# Fitting a nanobody to a DUF2249 domain

The target, a bacterial DUF2249 domain-containing protein: MSARDQAAVVVDARQMEPPEPFVKTMEGLDELKDGEKLLLMLYREPHPLYRTLALNGYTYRASTEPDGTVEILIWKAV

The starting nanobody: QVQLVESGGGLVQPGRSLRLSCAASGYSIRYAYLAWYRQAPGKQRELVASIFPFGSTNYADSVKGRFTISRDNGKNTVYLQMNSLKPEDTAVYYCNVFDSPYWGQGTQVTVSS

The site combines hydrophobic residues on the target's helices (F22, V23, M26, L55), an acidic pair (E27, D30) and loop prolines (P18, P19, P48). Numbering runs sequentially along each chain, without an antibody scheme.

All structures and changes in binding here come from computation, not experiment. Each round makes two swaps in the best design so far and is compared with it, and only beneficial pairs are kept.

## CDR1 and CDR2 on the helices

Round 1. Binder Y31 lies against target V23, M26, E27 and D30, hydrogen-bonding to D30, while binder F54 meets target M26 and D30. What do Y31E and F54H do?

Result: The pair is predicted to be strongly deleterious, and no reliable pose emerges. Glutamate probably sits badly beside the target's acids, and both swaps give up hydrophobic surface.

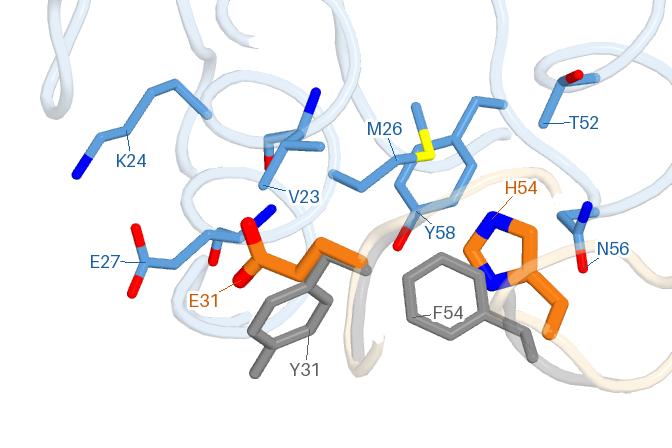
Y31E and F54H overlaid on the earlier pose near target V23, M26 and E27, with old side chains gray, new ones orange and target residues blue. The close-ups each come from a single predicted structure, whose polar contacts are dashed; the text counts only contacts that most of the models share.

Round 2. Binder A32 grazes target F22 and V23, and binder L34 has no consistent contact. Do A32G and L34M matter?

Result: They are predicted to be deleterious, leaving the binder's placement uncertain. Glycine may loosen CDR1, or methionine may disturb the packing beneath it.

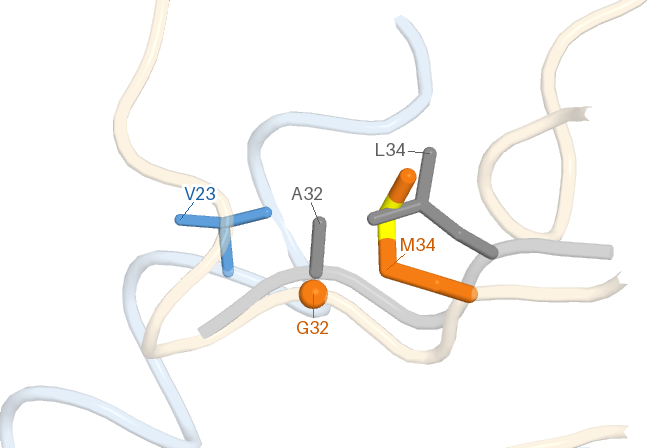
A32G and L34M, shown with target V23.

Round 3. Binder Y33 rests on target F22, while binder N58 makes no lasting contact. How do Y33L and N58E fare?

Result: The change is predicted to be beneficial, and both swaps carry forward. Binder L33 still meets target F22, though binder F98 no longer does. The new E58 lies against target R51 and forms a salt bridge, a plausible but unisolated source of the gain.

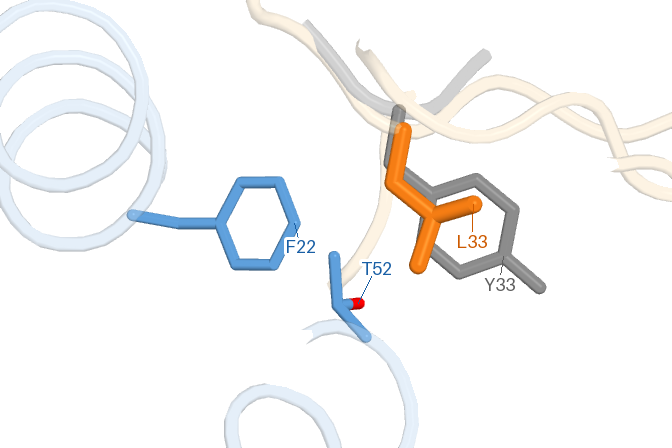
Y33L beside target F22 and T52.

Round 4. Binder E58 pairs with target R51, and binder D99 touches target P18. What follows from E58D and D99H?

Result: Together they are predicted to be deleterious. Aspartate keeps the salt bridge but loses the packing against target R51, while histidine contacts target P48 instead of P18. Either shift could be responsible.

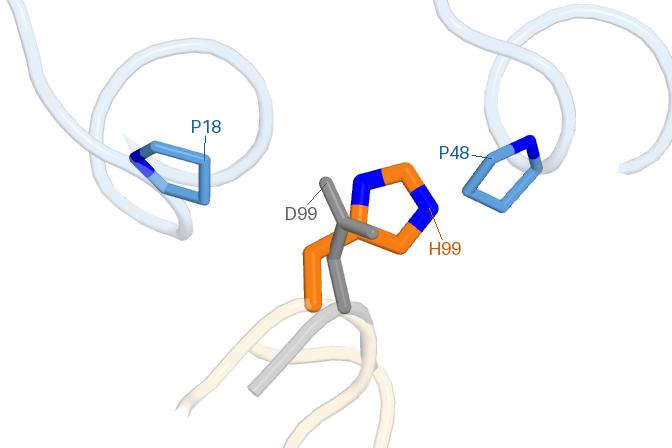
D99H with target P18 and P48.

Round 5. Binder L33 touches target F22, and binder F54 covers target M26, D30 and N56. What happens with L33F and F54P?

Result: This combination is predicted to be deleterious. Binder F33 reaches target F22, M26, L49 and T52, but P54 keeps only target N56. Elsewhere, binder Y27 gains target P19, binder P53 trades packing on target F22 for a backbone hydrogen bond to N56, and binder F52 leaves target T52 and L55. The CDR2 losses seem to outweigh the gains.

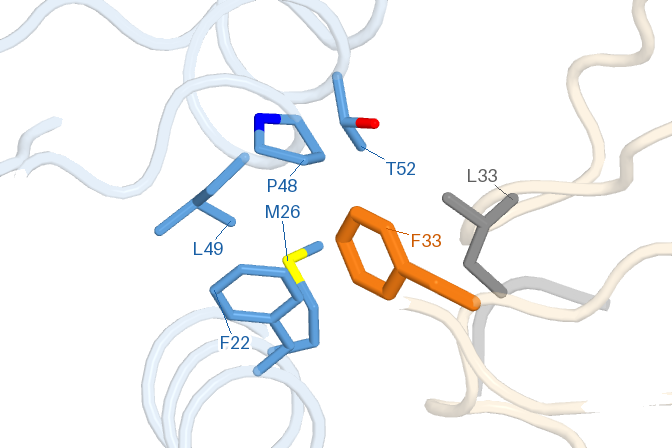
L33F among target F22, M26, L49 and T52.

## Aromatic rings and their neighbours

Round 6. Binder Y31 spans target V23, M26, E27 and D30, and binder F98 sits on target P48. What about Y31A with F98W?

Result: The effect is predicted to be strongly deleterious, with no dependable pose. Alanine cannot supply tyrosine's packing or hydrogen bond, a likely cost, and tryptophan may crowd the target loop.

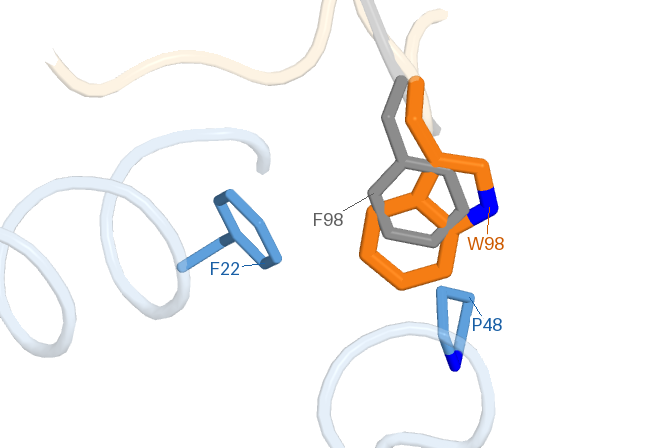
F98W overlaid on the earlier pose near target F22 and P48.

Round 7. Binder F52 lies on target T52 and L55, and binder Y31 hydrogen-bonds to target D30. How does the design take Y31E and F52H?

Result: These swaps are predicted to be strongly deleterious, and the complex is poorly defined. Repulsion from the target's acids is again plausible, and histidine may be too polar for target L55.

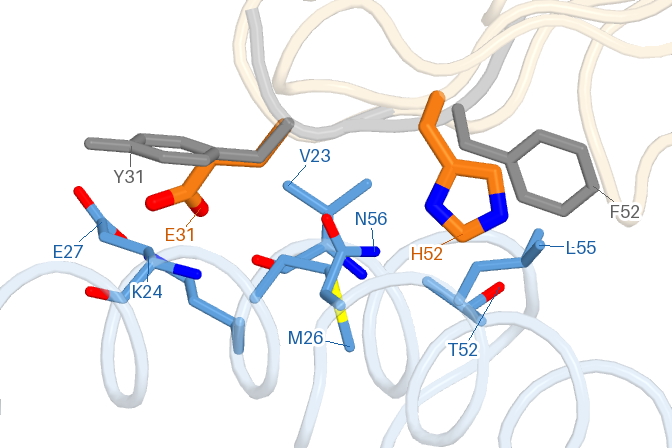
Y31E and F52H overlaid on the earlier pose near target M26, E27, T52 and L55.

Round 8. Binder Y31 touches both the hydrophobic patch and the acidic pair, while binder S56 meets target L55. What comes of Y31V and S56H?

Result: The pair is predicted to be deleterious. Valine holds target V23 and M26 but loses E27 and D30, and histidine stays on target L55. Binder P53 gains target T52 as binder F54 loses target M26. Valine's short reach and missing hydroxyl may explain the decline.

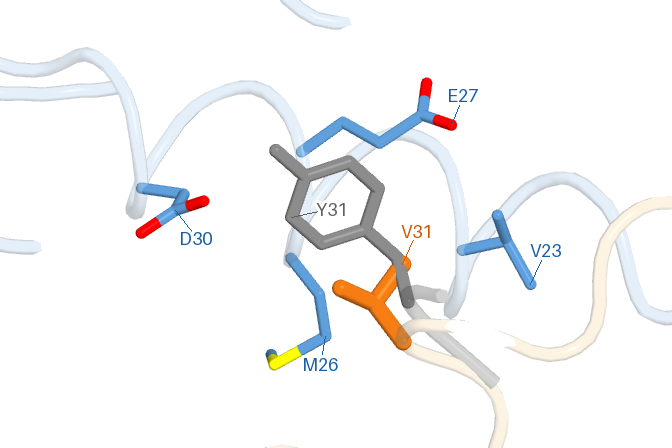
Y31V facing target V23, M26, E27 and D30.

Round 9. Binder F52 contacts target T52 and L55, and binder P53 nestles against target F22 and M26. What do F52A and P53L bring?

Result: They are predicted to be strongly deleterious, and the binder cannot be placed with confidence. Removing one ring may leave a gap, while replacing proline may reshape CDR2.

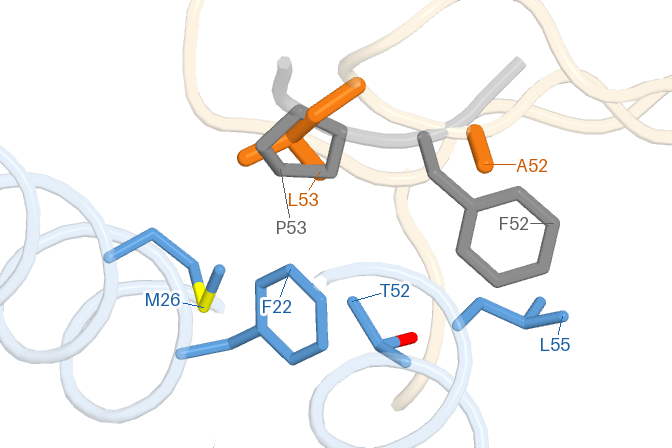
F52A and P53L with target F22, M26, T52 and L55.

Round 10. Binder S28 has no regular contact, and binder F98 leans on target P48. What is the effect of S28T and F98G?

Result: This pair is predicted to be beneficial and joins the best design so far. Threonine makes no stable contact and glycine only brushes target P19, but binder D99 now reaches target P48 and binder P53 adds target T52. Shedding the ring may let the loops settle closer, though neither swap is tested alone.

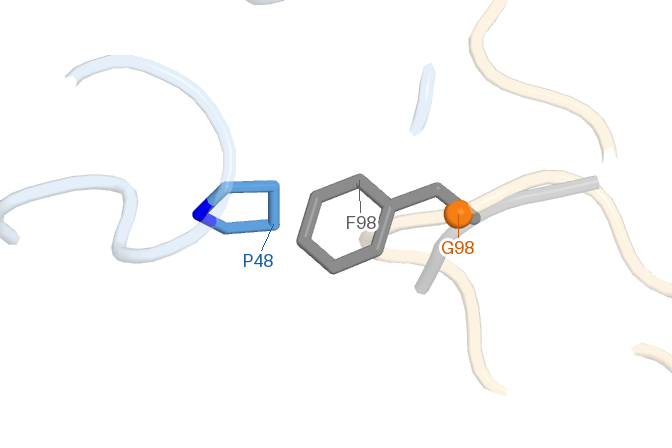
F98G near target P48.

## The CDR2 turn and the flanking loops

Round 11. Binder P53 fits among target F22, M26 and T52, and binder S100 touches target P18 and P19. How do P53F and S100G turn out?

Result: The change is predicted to be strongly deleterious, without a credible pose. Phenylalanine may overfill proline's niche, and another glycine could make CDR3 too flexible.

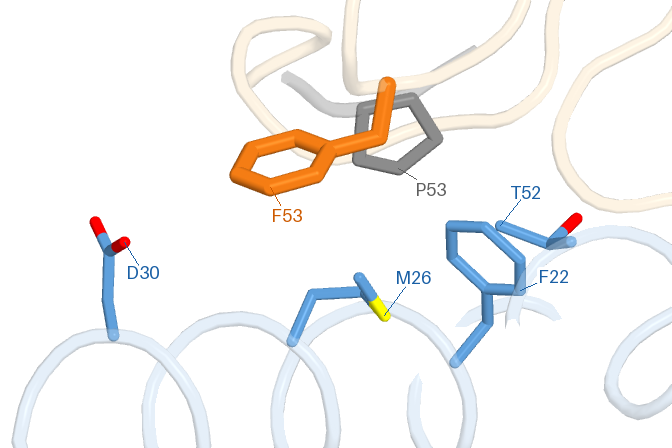
P53F among target F22, M26, D30 and T52.

Round 12. Binder Y31 and F54 both touch target M26 and D30, among other residues. What if they become Y31V and F54K?

Result: The swaps are predicted to be strongly deleterious, and no clear binding mode remains. Lysine could in principle pair with target D30, but that apparently cannot make up for two lost rings.

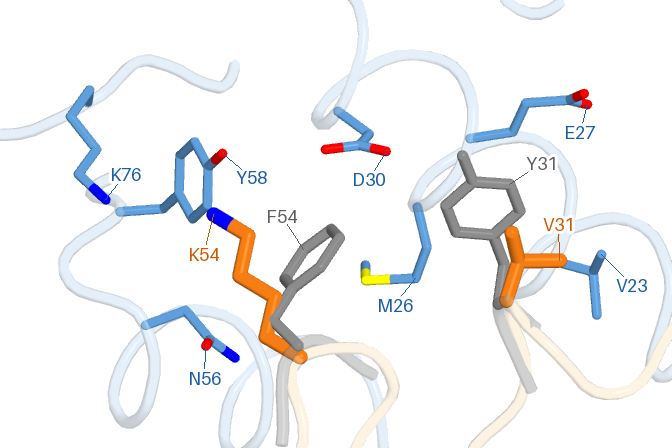
Y31V and F54K overlaid on the earlier pose near target V23, M26, D30 and N56.

Round 13. Binder F54 rests on target M26, D30 and N56, and binder E58 bridges to target R51. Where do F54H and E58F lead?

Result: The outcome is predicted to be strongly deleterious, with the pose unresolved. Phenylalanine cannot form the salt bridge and histidine offers a smaller, more polar ring, so both may contribute.

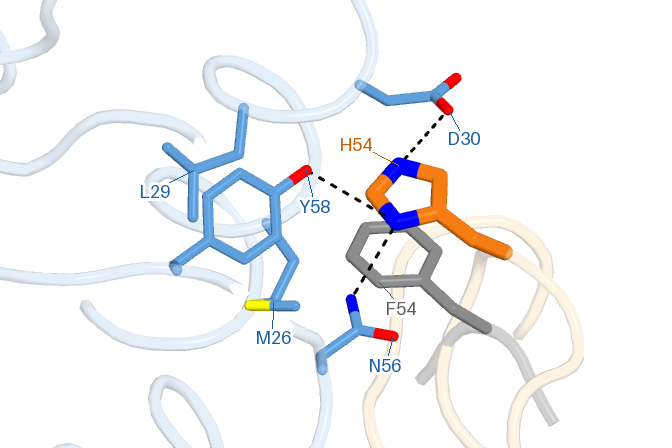
F54H near target M26, D30 and N56.

Round 14. Binder Y31 stretches from target V23 to D30, and binder S100 sits by target P18 and P19. What do Y31I and S100Y yield?

Result: Together they are predicted to be strongly deleterious and give no trustworthy pose. Isoleucine's inability to hydrogen-bond to target D30 may matter, as may tyrosine's bulk beside the prolines.

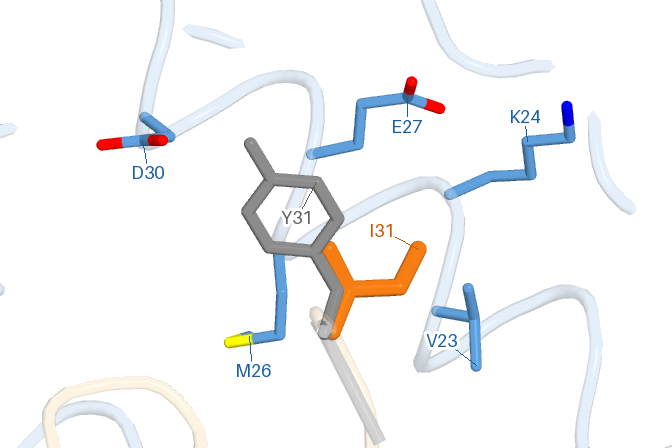
Y31I overlaid on the earlier pose by target V23, M26, E27 and D30.

Round 15. Binder L33 contacts target F22, while binder S56 now only skims target L55 and N56. What happens with L33Y and S56K?

Result: The combination is predicted to be beneficial, and both swaps stay. The restored tyrosine touches target F22 and P48, and lysine lies on target L55, probably through its hydrocarbon stem. Binder D99 moves from target P48 to P18, and binder S100 loses target P19. Fuller packing by either new side chain could explain the gain.

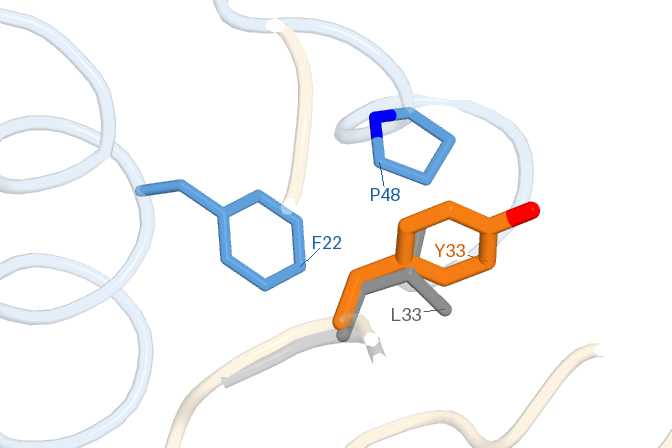
L33Y beside target F22 and P48.

Round 16. Binder P53 touches target F22, M26 and T52, and binder F54 meets target D30 and N56. How do P53T and F54I compare?

Result: They are predicted to be strongly deleterious, leaving no convincing pose. Two adjacent beta-branched residues may fail to reproduce the turn's shape.

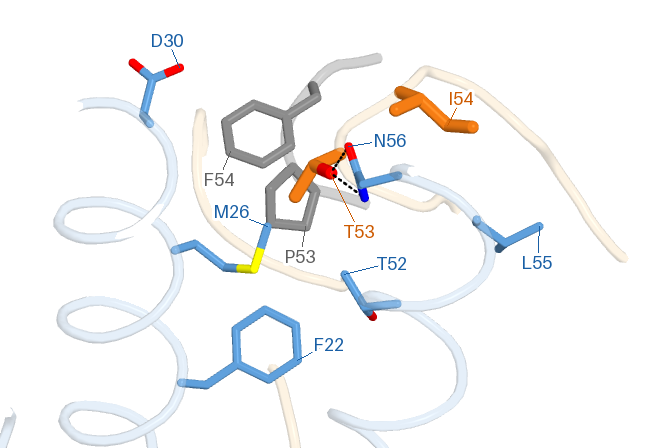
P53T and F54I with target F22, M26, D30, T52 and N56.

Round 17. Binder Y27 rests on target P19, and binder A32 lightly touches target F22 and V23. What do Y27M and A32W change?

Result: This pair is predicted to be strongly deleterious, and the binder's position is unclear. Tryptophan probably needs more room than is available, and methionine gives up ring-on-proline packing.

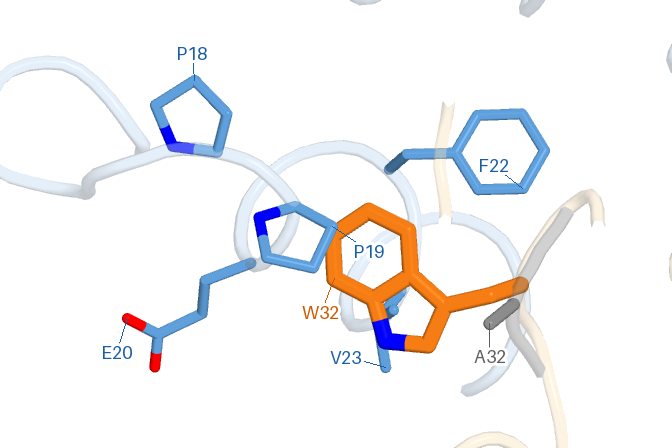
A32W overlaid on the earlier pose near target P19, F22 and V23.

Round 18. Binder F52 now contacts target P48, R51, T52 and L55. Binder D99 touches target P18 and hydrogen-bonds to the backbone of target H47. What about F52Y and D99Y?

Result: The swaps are predicted to be deleterious. Binder Y52 keeps the same partners, while Y99 lies on target H47 and P48 without the hydrogen bond. Losing that bond is a plausible cause, though the added hydroxyl at binder position 52 could also cost something.

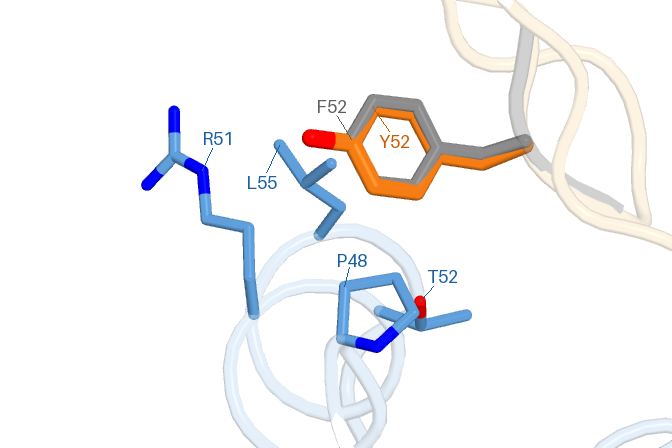
F52Y among target P48, R51, T52 and L55.

Round 19. Binder P53 sits against target F22, M26 and T52, and binder E58 pairs with target R51. What follows from P53V and E58N?

Result: The effect is predicted to be strongly deleterious, with no settled pose. Likely reasons are the loss of proline's backbone constraint and of the charge opposite target R51.

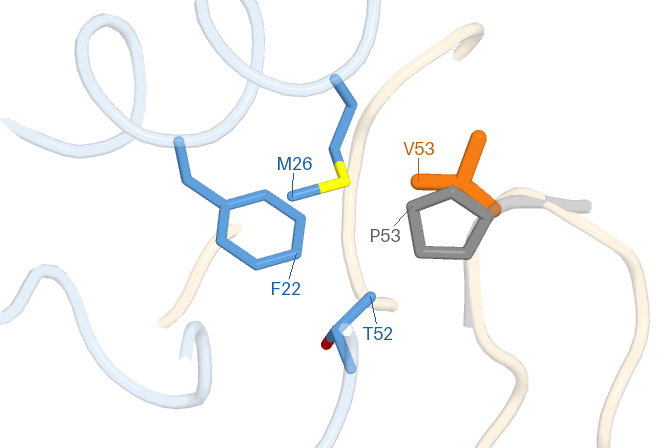
P53V with target F22, M26 and T52.

## The whole interface

The best design overall comes from round 15: QVQLVESGGGLVQPGRSLRLSCAASGYTIRYAYLAWYRQAPGKQRELVASIFPFGKTEYADSVKGRFTISRDNGKNTVYLQMNSLKPEDTAVYYCNVGDSPYWGQGTQVTVSS

It carries S28T, S56K, N58E and F98G, with position 33 back to tyrosine. Relative to the start, this set is predicted to be strongly beneficial, although confidence in the modelled interface is only moderate.

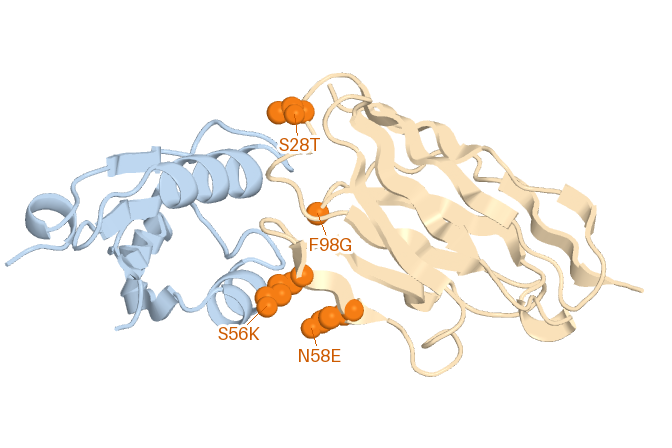
The final complex, with the target pale blue, the binder pale orange and side chains that differ from the start as orange spheres.

Because swaps come in pairs, preferences at single positions are inferences. The predictions favor a core of binder Y31, F52, P53 and F54, since every round that alters one loses ground. Tyrosine covers target V23 and M26 and hydrogen-bonds to D30, while proline fits against target F22, M26 and T52. The two phenylalanines flank that proline, one by target P48 and L55, the other by target D30 and N56.

Around this core, they favor binder E58 opposite target R51, D99 at the target's H47 backbone, and K56 along target L55. Binder position 33 accepts tyrosine or leucine against target F22, glycine serves at 98, and binder V2, Y27 and V97 surround target P19. They disfavor an acid or an aliphatic residue at binder position 31, bulk at 32, replacement of the CDR2 proline, and smaller or more polar substitutes for the rings beside it.